The target is putative ferrous iron transport protein A from Bdellovibrio, possibly a single domain of it: MNLHDMTIKSGQSVEITGFAGEDVLRERLHEMGLRVGSIITILGKAPFGGPLLIRFNTSFLALRKEEASCALVMLK

The starting binder is an antibody Fv: VH: EVQLVQSGAEVKKPGSSVKVSCKASGGGSDDYFVSWVRQAPGQGLEWMGGIFVTFELPNYAQKFQGRVTITADESTSTAYMELSSLRSEDTAVYYCARDPINTFRKPATGTSWGQGTLVTVSS VL: NFMLTQPHSVSESPGKTVTISCTRSSGSIGPNLVYWYQQRPGSAPTTVIYRGDKRASGVPDRFSGSIDSSSNSASLTISGLKTEDEADYYCQSIDHNKLIVVFGGGTKLTVL

The two are predicted to dock like this:
């Protein structure tokens, strides 16, 4: 299950279990500080397949559809 | 560099509403959080609320909940703050302030501030 | 809900060093959540320090920010004080769980 395709309610937390997809996008997620085991909270999603707003640690991040699709997650 | 230009000063009667605008120019197309902060004469800075612009996700300070509405129009790069049921103690300079989300992508800048809008509430 | 406490005023002579404290009443003062602003009379605030210890563009090296987790406080340190440093200084922090912003009460810096 990836972060983009999950039916996730605002305020819900997930754990990153892995990464998939193109190497460039996976490297970008790593540069943003996301790792296997990261706990992230979903704050909102822009309409029409727009970006996902998340919070992790003390940071906020807007993930594009293609970036969110690379993060494999499970509900916490 | 992002530049924030606010609408002009206003004089209002008690019980009315005011809507202040904050237009951004420059700074690229990053996602932003816009805060509204006021400062009464001789007083400190007081956060009223803010909005994650792209997500249209507002958050309000408890003191202003029910009286303040914060919105944004991405097509014009403009954020708005509307304060209703005005009282004399709402006389203040109202500032917008803008922070990029994803700061570790572009870590070189902090908060950008508008020039301020004086709102005077008098009978 | 938390408060940020700053001294009401500080003063020091040109060329000297001053430190302005900002203590958070509850919850951790997470270092990425702290900002410092300078406001000269009649002007809008400008950013001095963002995310605890990072200087905003154009801010001289003599301005520095730090976090002390043990006292749950942040500090703004200004070395080599100049008369143009005379201003009000505000700290800010964020309750990242509730997405609310809190300002300190402000500190008036006088350079004598």
């Amino acid at each position: 299950m990836n972060l983009h395709d999950m039916t996730i309610k605002s305020g819900q937390s997930v754990e990153i279990t892995g990464f998939a997809g193109e190497d460039v996008l996976r490297e970008r997620l790593h540069e943003m500080g996301l790792r296997v085991g990261s706990i992230i909270t979903i704050l909102g999603k822009a309409p029409f397949g727009g970006p996902l707003l998340i919070r992790f640690n003390t940071s906020f991040l807007a993930l594009r559809k293609e970036e969110a699709s690379c993060a494999l997650v499970m509900l916490k | 560099e992002v530049q924030l230009v606010q609408s002009g000063a206003e004089v209002k009667k008690p019980g009315s509403s005011v809507k202040v605008s904050c237009k951004a120019s420059g700074g690229g197309s990053d996602d932003y959080f816009v805060s509204w902060v006021r400062q009464a004469p001789g007083q400190g800075l007081e956060w009223m609320g803010g909005i994650f612009v792209t997500f249209e996700l507002p958050n309000y300070a408890q003191k202003f909940q029910g009286r303040v509405t914060i919105t944004a129009d991405e097509s014009t790069s403009t954020a708005y703050m509307e304060l209703s049921s005005l009282r004399s103690e709402d006389t203040a300079v109202y500032y917008c302030a803008r922070d990029p989300i994803n700061t570790f992508r572009k870590p070189a800048t902090g908060t950008s501030w508008g020039q301020g809008t004086l709102v005077t509430v008098s009978s | 809900n938390f408060m940020l406490t700053q001294p009401h005023s500080v003063s020091e002579s040109p060329g000297k060093t001053v430190t302005i404290s900002c203590t958070r009443s509850s919850g951790s003062i997470g270092p990425n959540l702290v900002y410092w602003y300078q406001q000269r009379p009649g002007s809008a605030p400008t950013t001095v320090i963002y995310r605890g210890d990072k200087r905003a563009s154009g801010v001289p090296d003599r301005f520095s920010g730090s976090i002390d987790s043990s006292s749950n406080s942040a500090s703004l340190t200004i070395s080599g004080l100049k008369t143009e440093d005379e201003a009000d200084y505000y700290c800010q922090s964020i309750d990242h769980n509730k997405l609310i912003v809190v300002f300190g009460g402000g500190t008036k810096l006088t350079v004598l």

Binder residues carry the prefix H: (heavy chain) or L: (light chain) and are numbered sequentially along each chain, while target residues have no prefix. Every structure and outcome here is computed, and none is measured in the laboratory.

The site is a largely hydrophobic stretch of the target's strands, bordered by helices and a polar loop. In CDR-H2, H:Phe52 rests on Leu53 and Phe60, and H:Phe55 lies against Gly44, Lys45, Ala46, Pro51, Leu52, Leu53 and Ala62. CDR-H3 runs along Phe60 and Leu61 and reaches the helical residues Met32 and Glu67. The light chain meets Arg55, Phe60 and the loop residue Thr58. The starting design serves as the first running best.

Step 1 combines H:Phe55→Asn and L:His96→Phe, and following these changes predicted binding is greatly reduced. The variant cannot be placed on the target with confidence, so its contacts are unknown. A small polar amide is probably a poor substitute for the ring covering the patch around Pro51, although replacing the histidine beside Arg55 may also contribute. The starting design is retained.

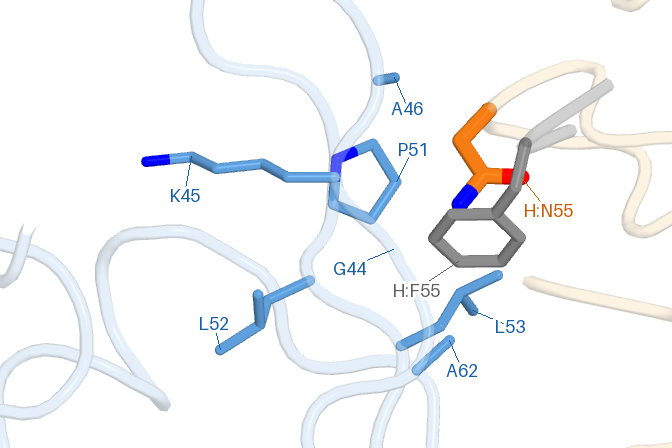
H:Phe55→Asn beside Gly44–Ala46, Pro51–Leu53 and Ala62, with the old side chain in gray, the new one in orange and target residues in blue. Dashes in these pictures mark polar contacts in a single prediction; the text goes by what most predictions agree on, which may be fewer bonds.

When H:Phe55→Arg and H:Ile101→His are introduced in step 2, modelled binding is severely weakened. No reliable arrangement of the complex emerges. Both original side chains touch Leu53, and H:Ile101 also meets Phe60 and Leu61. Charged or polar groups plausibly suit this nonpolar surface badly, but the two effects cannot be separated, and neither change is kept.

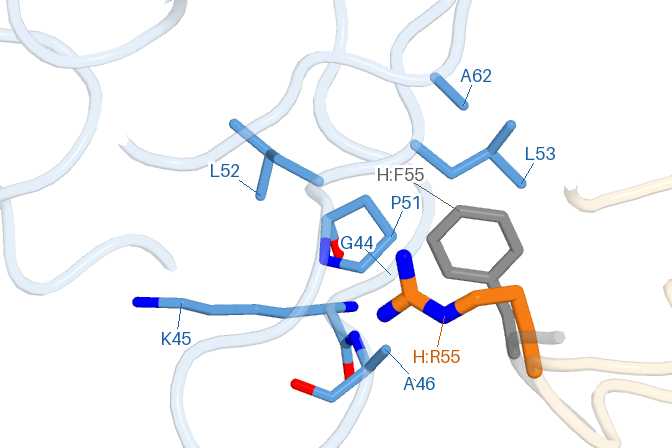
H:Phe55→Arg laid onto the earlier design's pose, with Gly44–Ala46, Pro51–Leu53 and Ala62.

What H:Phe104→Tyr and L:Asn97→Pro do in step 3 is leave predicted binding about as it was. Tyrosine keeps the phenylalanine's contact with Met32, extends to Arg28 and forms a hydrogen bond with Glu31. Proline, like asparagine, only grazes Arg55. The added hydrogen bond may do little more than replace bonds to water, and the running best stands.

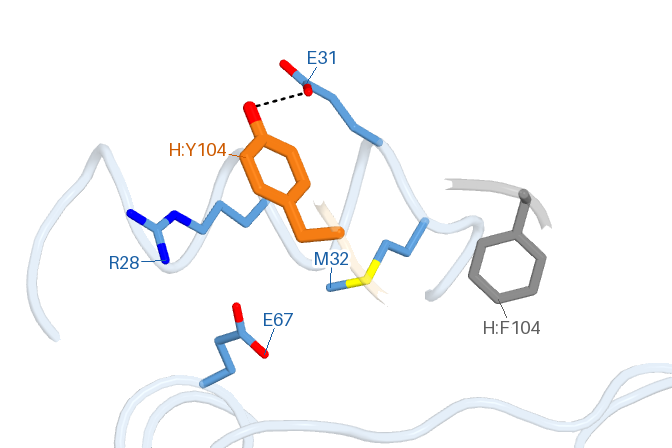
H:Phe104→Tyr near Arg28, Glu31, Met32 and Glu67, with the old binder laid onto the new pose.

Step 4 compares H:Asn102→Val with the running best, and the computed outcome is flat. Asparagine lies against Leu61 and makes a backbone-to-backbone hydrogen bond with Phe60, whereas valine pairs its backbone with Ala62. Main-chain pairing needs no particular side chain, which may explain the tolerance. The valine is not adopted.

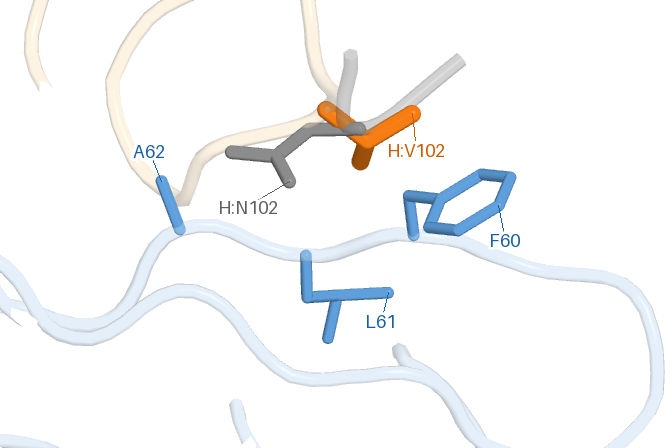
H:Asn102→Val alongside Phe60, Leu61 and Ala62.

The H:Phe52→Leu mutant of step 5 is expected to bind far less avidly than the running best. Phenylalanine sits on Leu53 and Phe60, and with leucine the binder has no dependable placement. Because this is a lone change, the loss belongs to this position. Hydrophobicity alone appears insufficient, and the reach and flat face of the ring probably matter. Phenylalanine stays.

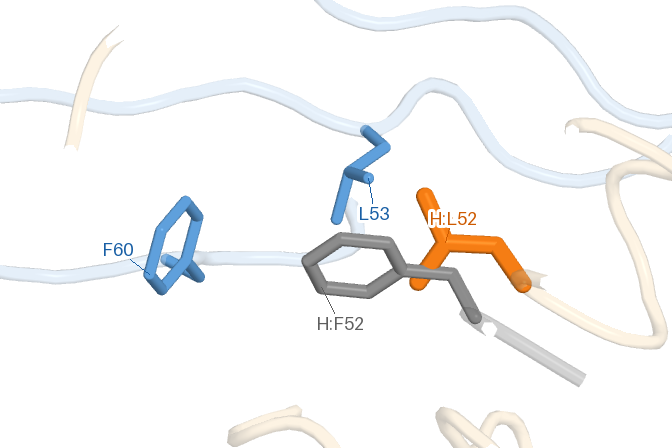
H:Phe52→Leu with Leu53 and Phe60.

Swapping in H:Phe52→Tyr and H:Leu57→Phe at step 6 is predicted to leave a much weaker binder. The resulting geometry is too uncertain to interpret. Tyrosine adds a hydroxyl that may be hard to accommodate by Leu53 and Phe60. Alternatively, a ring may cause crowding where H:Leu57 only brushes Leu43 and Leu53. Both changes are dropped.

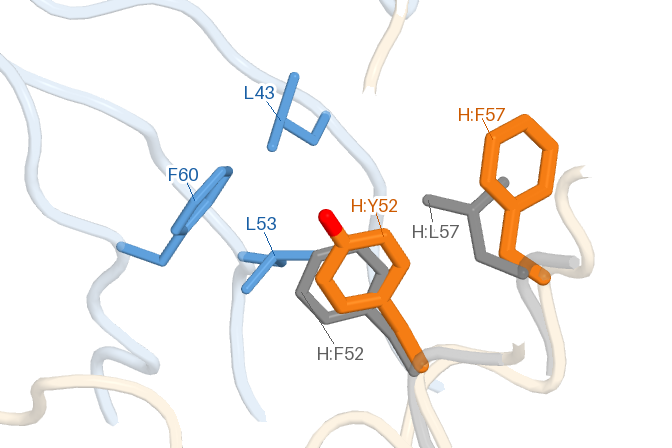
H:Phe52→Tyr and H:Leu57→Phe laid onto the earlier design's pose, with Leu43, Leu53 and Phe60.

Following H:Ile101→Leu and H:Arg105→Val in step 7, computed binding is essentially unaltered. Isoleucine's packing against Leu53, Phe60 and Leu61 dwindles to light contact with the first two. Valine makes no persistent contact, giving up the arginine's salt bridge to Glu67 but also removing a positive charge near Arg64. Those electrostatic effects may offset each other. The starting design remains the running best.

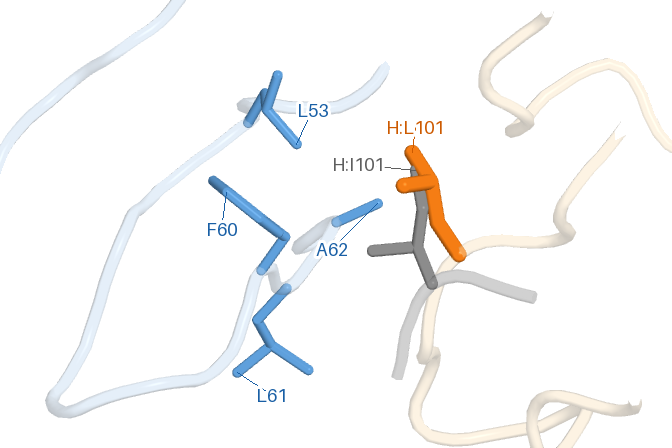
H:Ile101→Leu with Leu53, Phe60, Leu61 and Ala62.

When H:Phe55→Trp and H:Asn102→Glu are introduced in step 8, predicted binding is greatly improved. Tryptophan covers the same residues as phenylalanine and adds a hydrogen bond to the backbone of Pro51. Glutamate stays against Leu61, while its backbone pairing moves from Phe60 to Ala62. Elsewhere, H:Asp31 loses Ala62, and H:Ile101 loses Leu53 and Phe60.

The indole, with its broader face and NH donor, is a plausible source of the gain, particularly as the same backbone shift brings no benefit in step 4. Neither change is tested alone, however. Both enter the new running best.

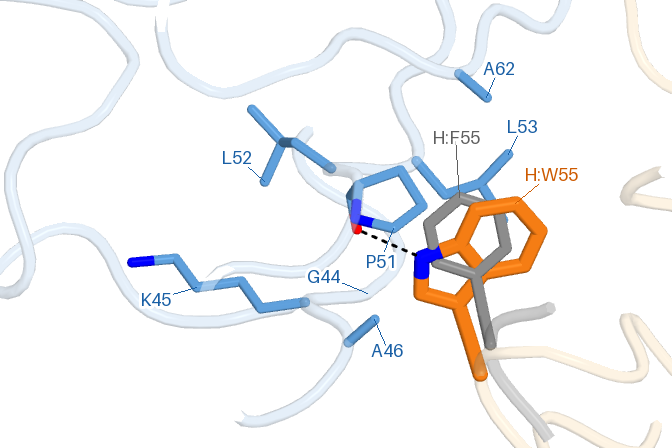
H:Phe55→Trp with Gly44–Ala46, Pro51–Leu53 and Ala62.

In step 9, the effect of H:Trp55→Ala with H:Arg105→Glu is to reduce modelled binding sharply. No trustworthy pose is obtained. Alanine removes the indole and with it the hydrogen bond to Pro51, probably leaving that patch uncovered. The charge reversal at H:Arg105, which lies against Arg64 in the running best, may have an effect of its own. The pair is discarded.

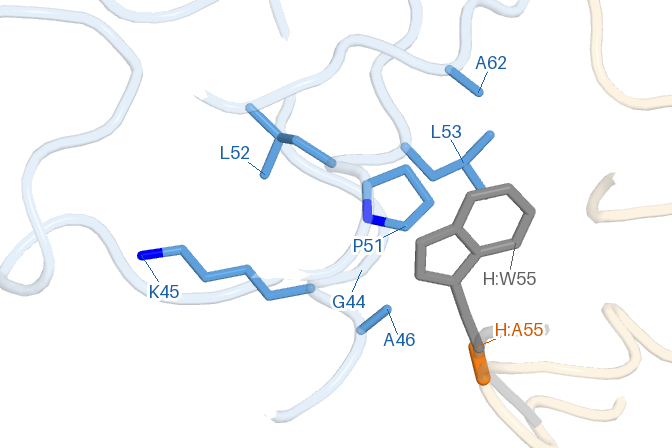
H:Trp55→Ala laid onto the earlier design's pose, with Gly44–Ala46, Pro51–Leu53 and Ala62.

Step 10 sets L:His96→Met against the running best, and the computed outcome is positive for binding. Methionine preserves both the packing and the backbone hydrogen bond with Arg55. It gives up histidine's hydrogen bond to the Asn57 backbone but gains Thr58, Ser59 and Phe60, and H:Ile101 also returns to Phe60. A flexible nonpolar chain seems to follow this surface better than a rigid polar ring. The change is carried forward.

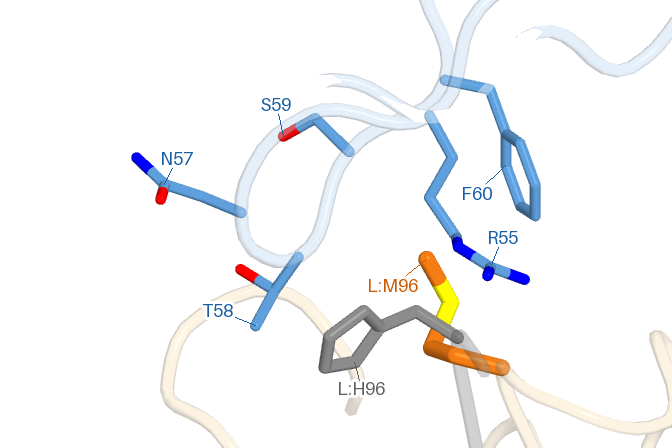
L:His96→Met with Arg55, Asn57, Thr58, Ser59 and Phe60.

The step 11 mutant, carrying L:Leu33→Ser and L:Leu99→Ile, is expected to bind about as well as the running best. Serine retains only a trace of leucine's contact with Thr58, while isoleucine keeps Leu43 and Phe60. In the heavy chain, H:Ile101 regains Leu53, and H:Phe104 exchanges Met32 for Leu25 and a backbone hydrogen bond with Arg28. Gains and losses may balance, and the variant is set aside.

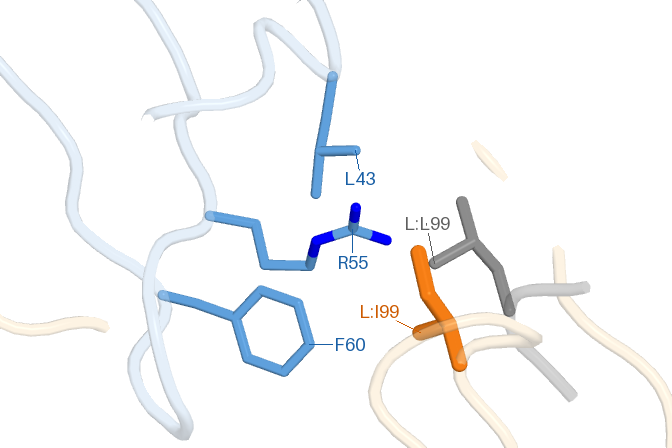
L:Leu99→Ile with Leu43, Arg55 and Phe60.

Swapping in L:Leu33→His and L:Asn97→Glu at step 12 gives a weaker predicted binder. Histidine still rests on Thr58, and glutamate remains at the fringe of Arg55, so the contacts of the changed residues do not explain the decline. L:Leu99 does lose Leu43, which could reflect a small shift of the light chain. Neither change is retained.

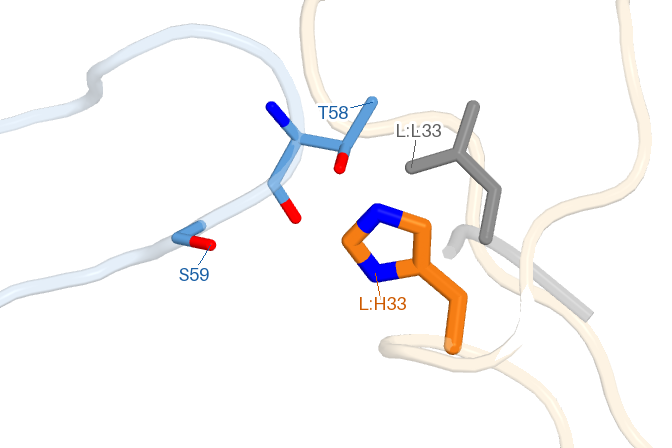
L:Leu33→His beside Thr58 and Ser59.

Following L:Gly30→Asp in step 13, modelled binding is about the same. Glycine scarcely reaches Thr58, whereas aspartate supplies a side chain that lies against it. That extra contact with the loop appears too little to matter here, and the running best is unchanged.

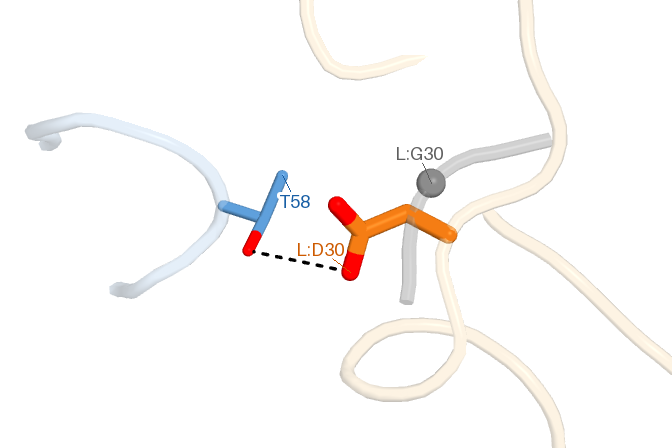
L:Gly30→Asp beside Thr58.

When H:Trp55→Met and L:Leu33→Gln are introduced in step 14, predicted binding is greatly weakened. The complex no longer takes a well-defined arrangement. Methionine is hydrophobic but has neither the flat face of the indole nor its donor for Pro51. Glutamine may also disturb the contact with Thr58, although the tolerance of serine in step 11 makes the missing tryptophan the likelier cause. Both changes are rejected.

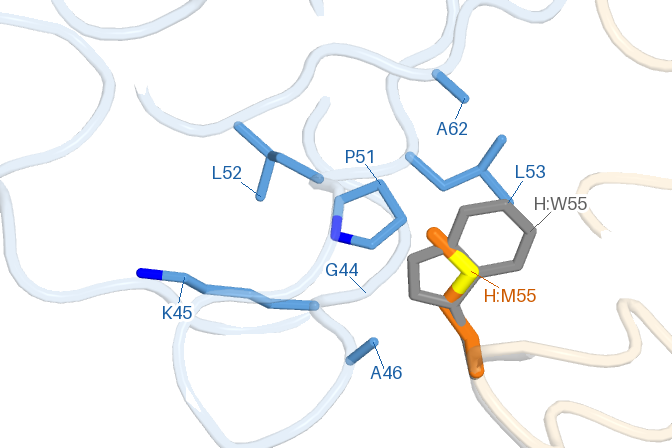
H:Trp55→Met with Gly44–Ala46, Pro51–Leu53 and Ala62.

What L:Asn97→Asp does in step 15 is leave computed binding much as it was. A negative charge near Arg55 could in principle form a salt bridge, but aspartate makes only the same glancing contact as asparagine. The position seems too peripheral to benefit, and asparagine stays.

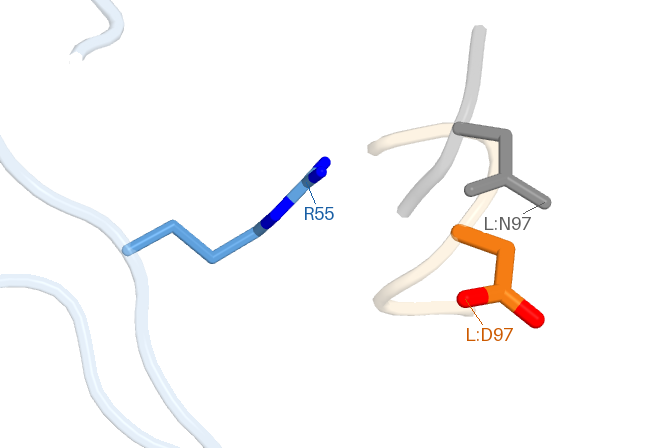
L:Asn97→Asp near Arg55.

Step 16 compares H:Phe104→Pro with the running best, and the predicted outcome is a gain in binding. Phenylalanine at this stage touches Arg28, Glu31 and Met32, while proline keeps Met32 and turns to Leu63 and Glu67. Its neighbors also gain contacts: H:Ile101 with Leu53, H:Glu102 with Met32 and H:Thr103 with Ala62. Proline's compact ring and restricted backbone may let CDR-H3 settle more closely between strand and helices. This variant becomes the running best.

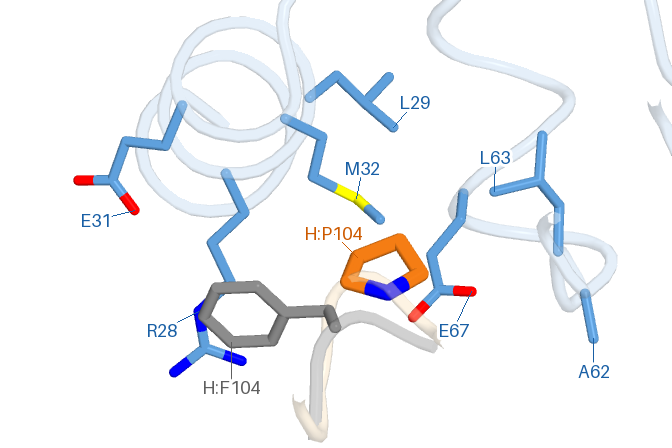
H:Phe104→Pro with Arg28, Leu29, Glu31, Met32, Ala62, Leu63 and Glu67.

The H:Arg105→Phe mutant of step 17 is expected to bind much as the running best does. It loses both the salt bridge to Glu67 and the like-charge approach to Arg64, and the ring lies against Leu25, Arg28 and Glu67. H:Pro104 gains a backbone hydrogen bond with Arg28, while H:Ile101 loses Leu53. As in step 7, the arginine's net contribution appears small. The change is not adopted.

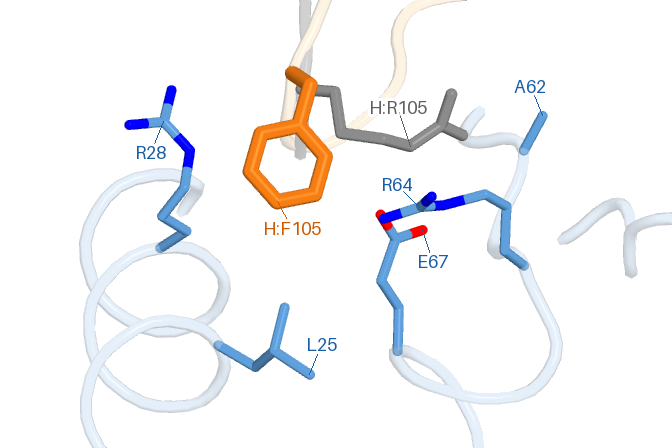
H:Arg105→Phe with Leu25, Arg28, Ala62, Arg64 and Glu67.

Swapping in L:Gly30→Asp and L:Leu99→Ile at step 18 is predicted to leave a stronger binder. Where glycine hardly meets Thr58, aspartate now rests against it and forms a hydrogen bond absent in step 13. Isoleucine keeps Phe60 but lets go of Leu43. Each change appears earlier in a neutral variant, so the gain may depend on their combination or on the presence of H:Pro104, and it cannot be assigned to either alone. Both are kept.

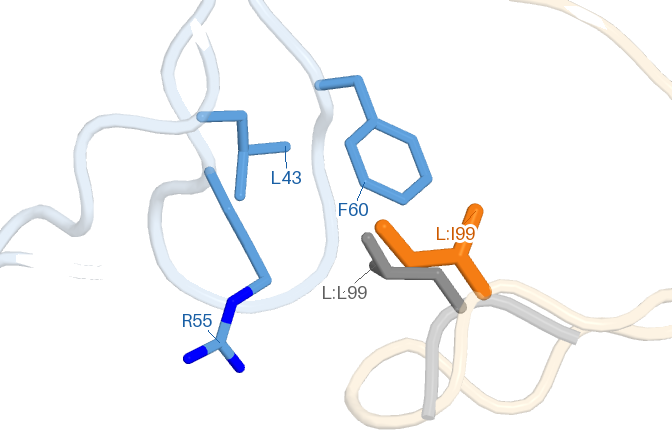
L:Leu99→Ile shown with Leu43, Arg55 and Phe60.

The step 18 variant is the best design overall: VH: EVQLVQSGAEVKKPGSSVKVSCKASGGGSDDYFVSWVRQAPGQGLEWMGGIFVTWELPNYAQKFQGRVTITADESTSTAYMELSSLRSEDTAVYYCARDPIETPRKPATGTSWGQGTLVTVSS VL: NFMLTQPHSVSESPGKTVTISCTRSSGSIDPNLVYWYQQRPGSAPTTVIYRGDKRASGVPDRFSGSIDSSSNSASLTISGLKTEDEADYYCQSIDMNKIIVVFGGGTKLTVL

It carries H:Phe55→Trp, H:Asn102→Glu, H:Phe104→Pro, L:Gly30→Asp, L:His96→Met and L:Leu99→Ile. Its interface is modelled with confidence, and its predicted binding is far better than that of the starting design.

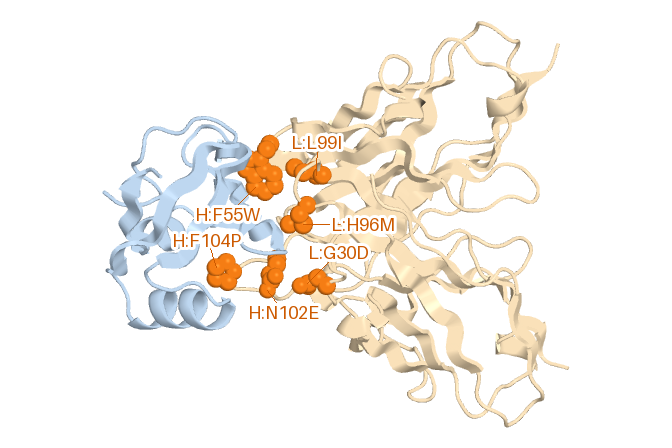
The whole final complex, with the target in pale blue, the binder in pale orange and side chains that differ from the start as orange spheres.

The predictions favor, above all, aromatic side chains from CDR-H2 on the target's hydrophobic strands. H:Phe52 covers Leu53 and Phe60, and H:Trp55 covers the patch around Pro51 while donating a hydrogen bond to its backbone. In CDR-H3 they favor a close-fitting loop, with an aliphatic residue at H:101, backbone pairing between H:102 and Ala62, and proline at H:104 against Met32 and Leu63. On the light chain they favor methionine at L:96, reaching from Arg55 to Phe60. In the final setting they also favor aspartate at L:30, bonded to Thr58, together with isoleucine at L:99 on Phe60.

The main changes to avoid are leucine at H:52 and loss of the aromatic ring at H:55. Every variant lacking the latter ring fares far worse, although each also carries a second change. Tyrosine at H:52 with phenylalanine at H:57 is strongly disfavored as a pair, and histidine at L:33 with glutamate at L:97 less severely so. The salt bridge from H:Arg105 appears dispensable, and no variant with a substitution at L:97 improves predicted binding.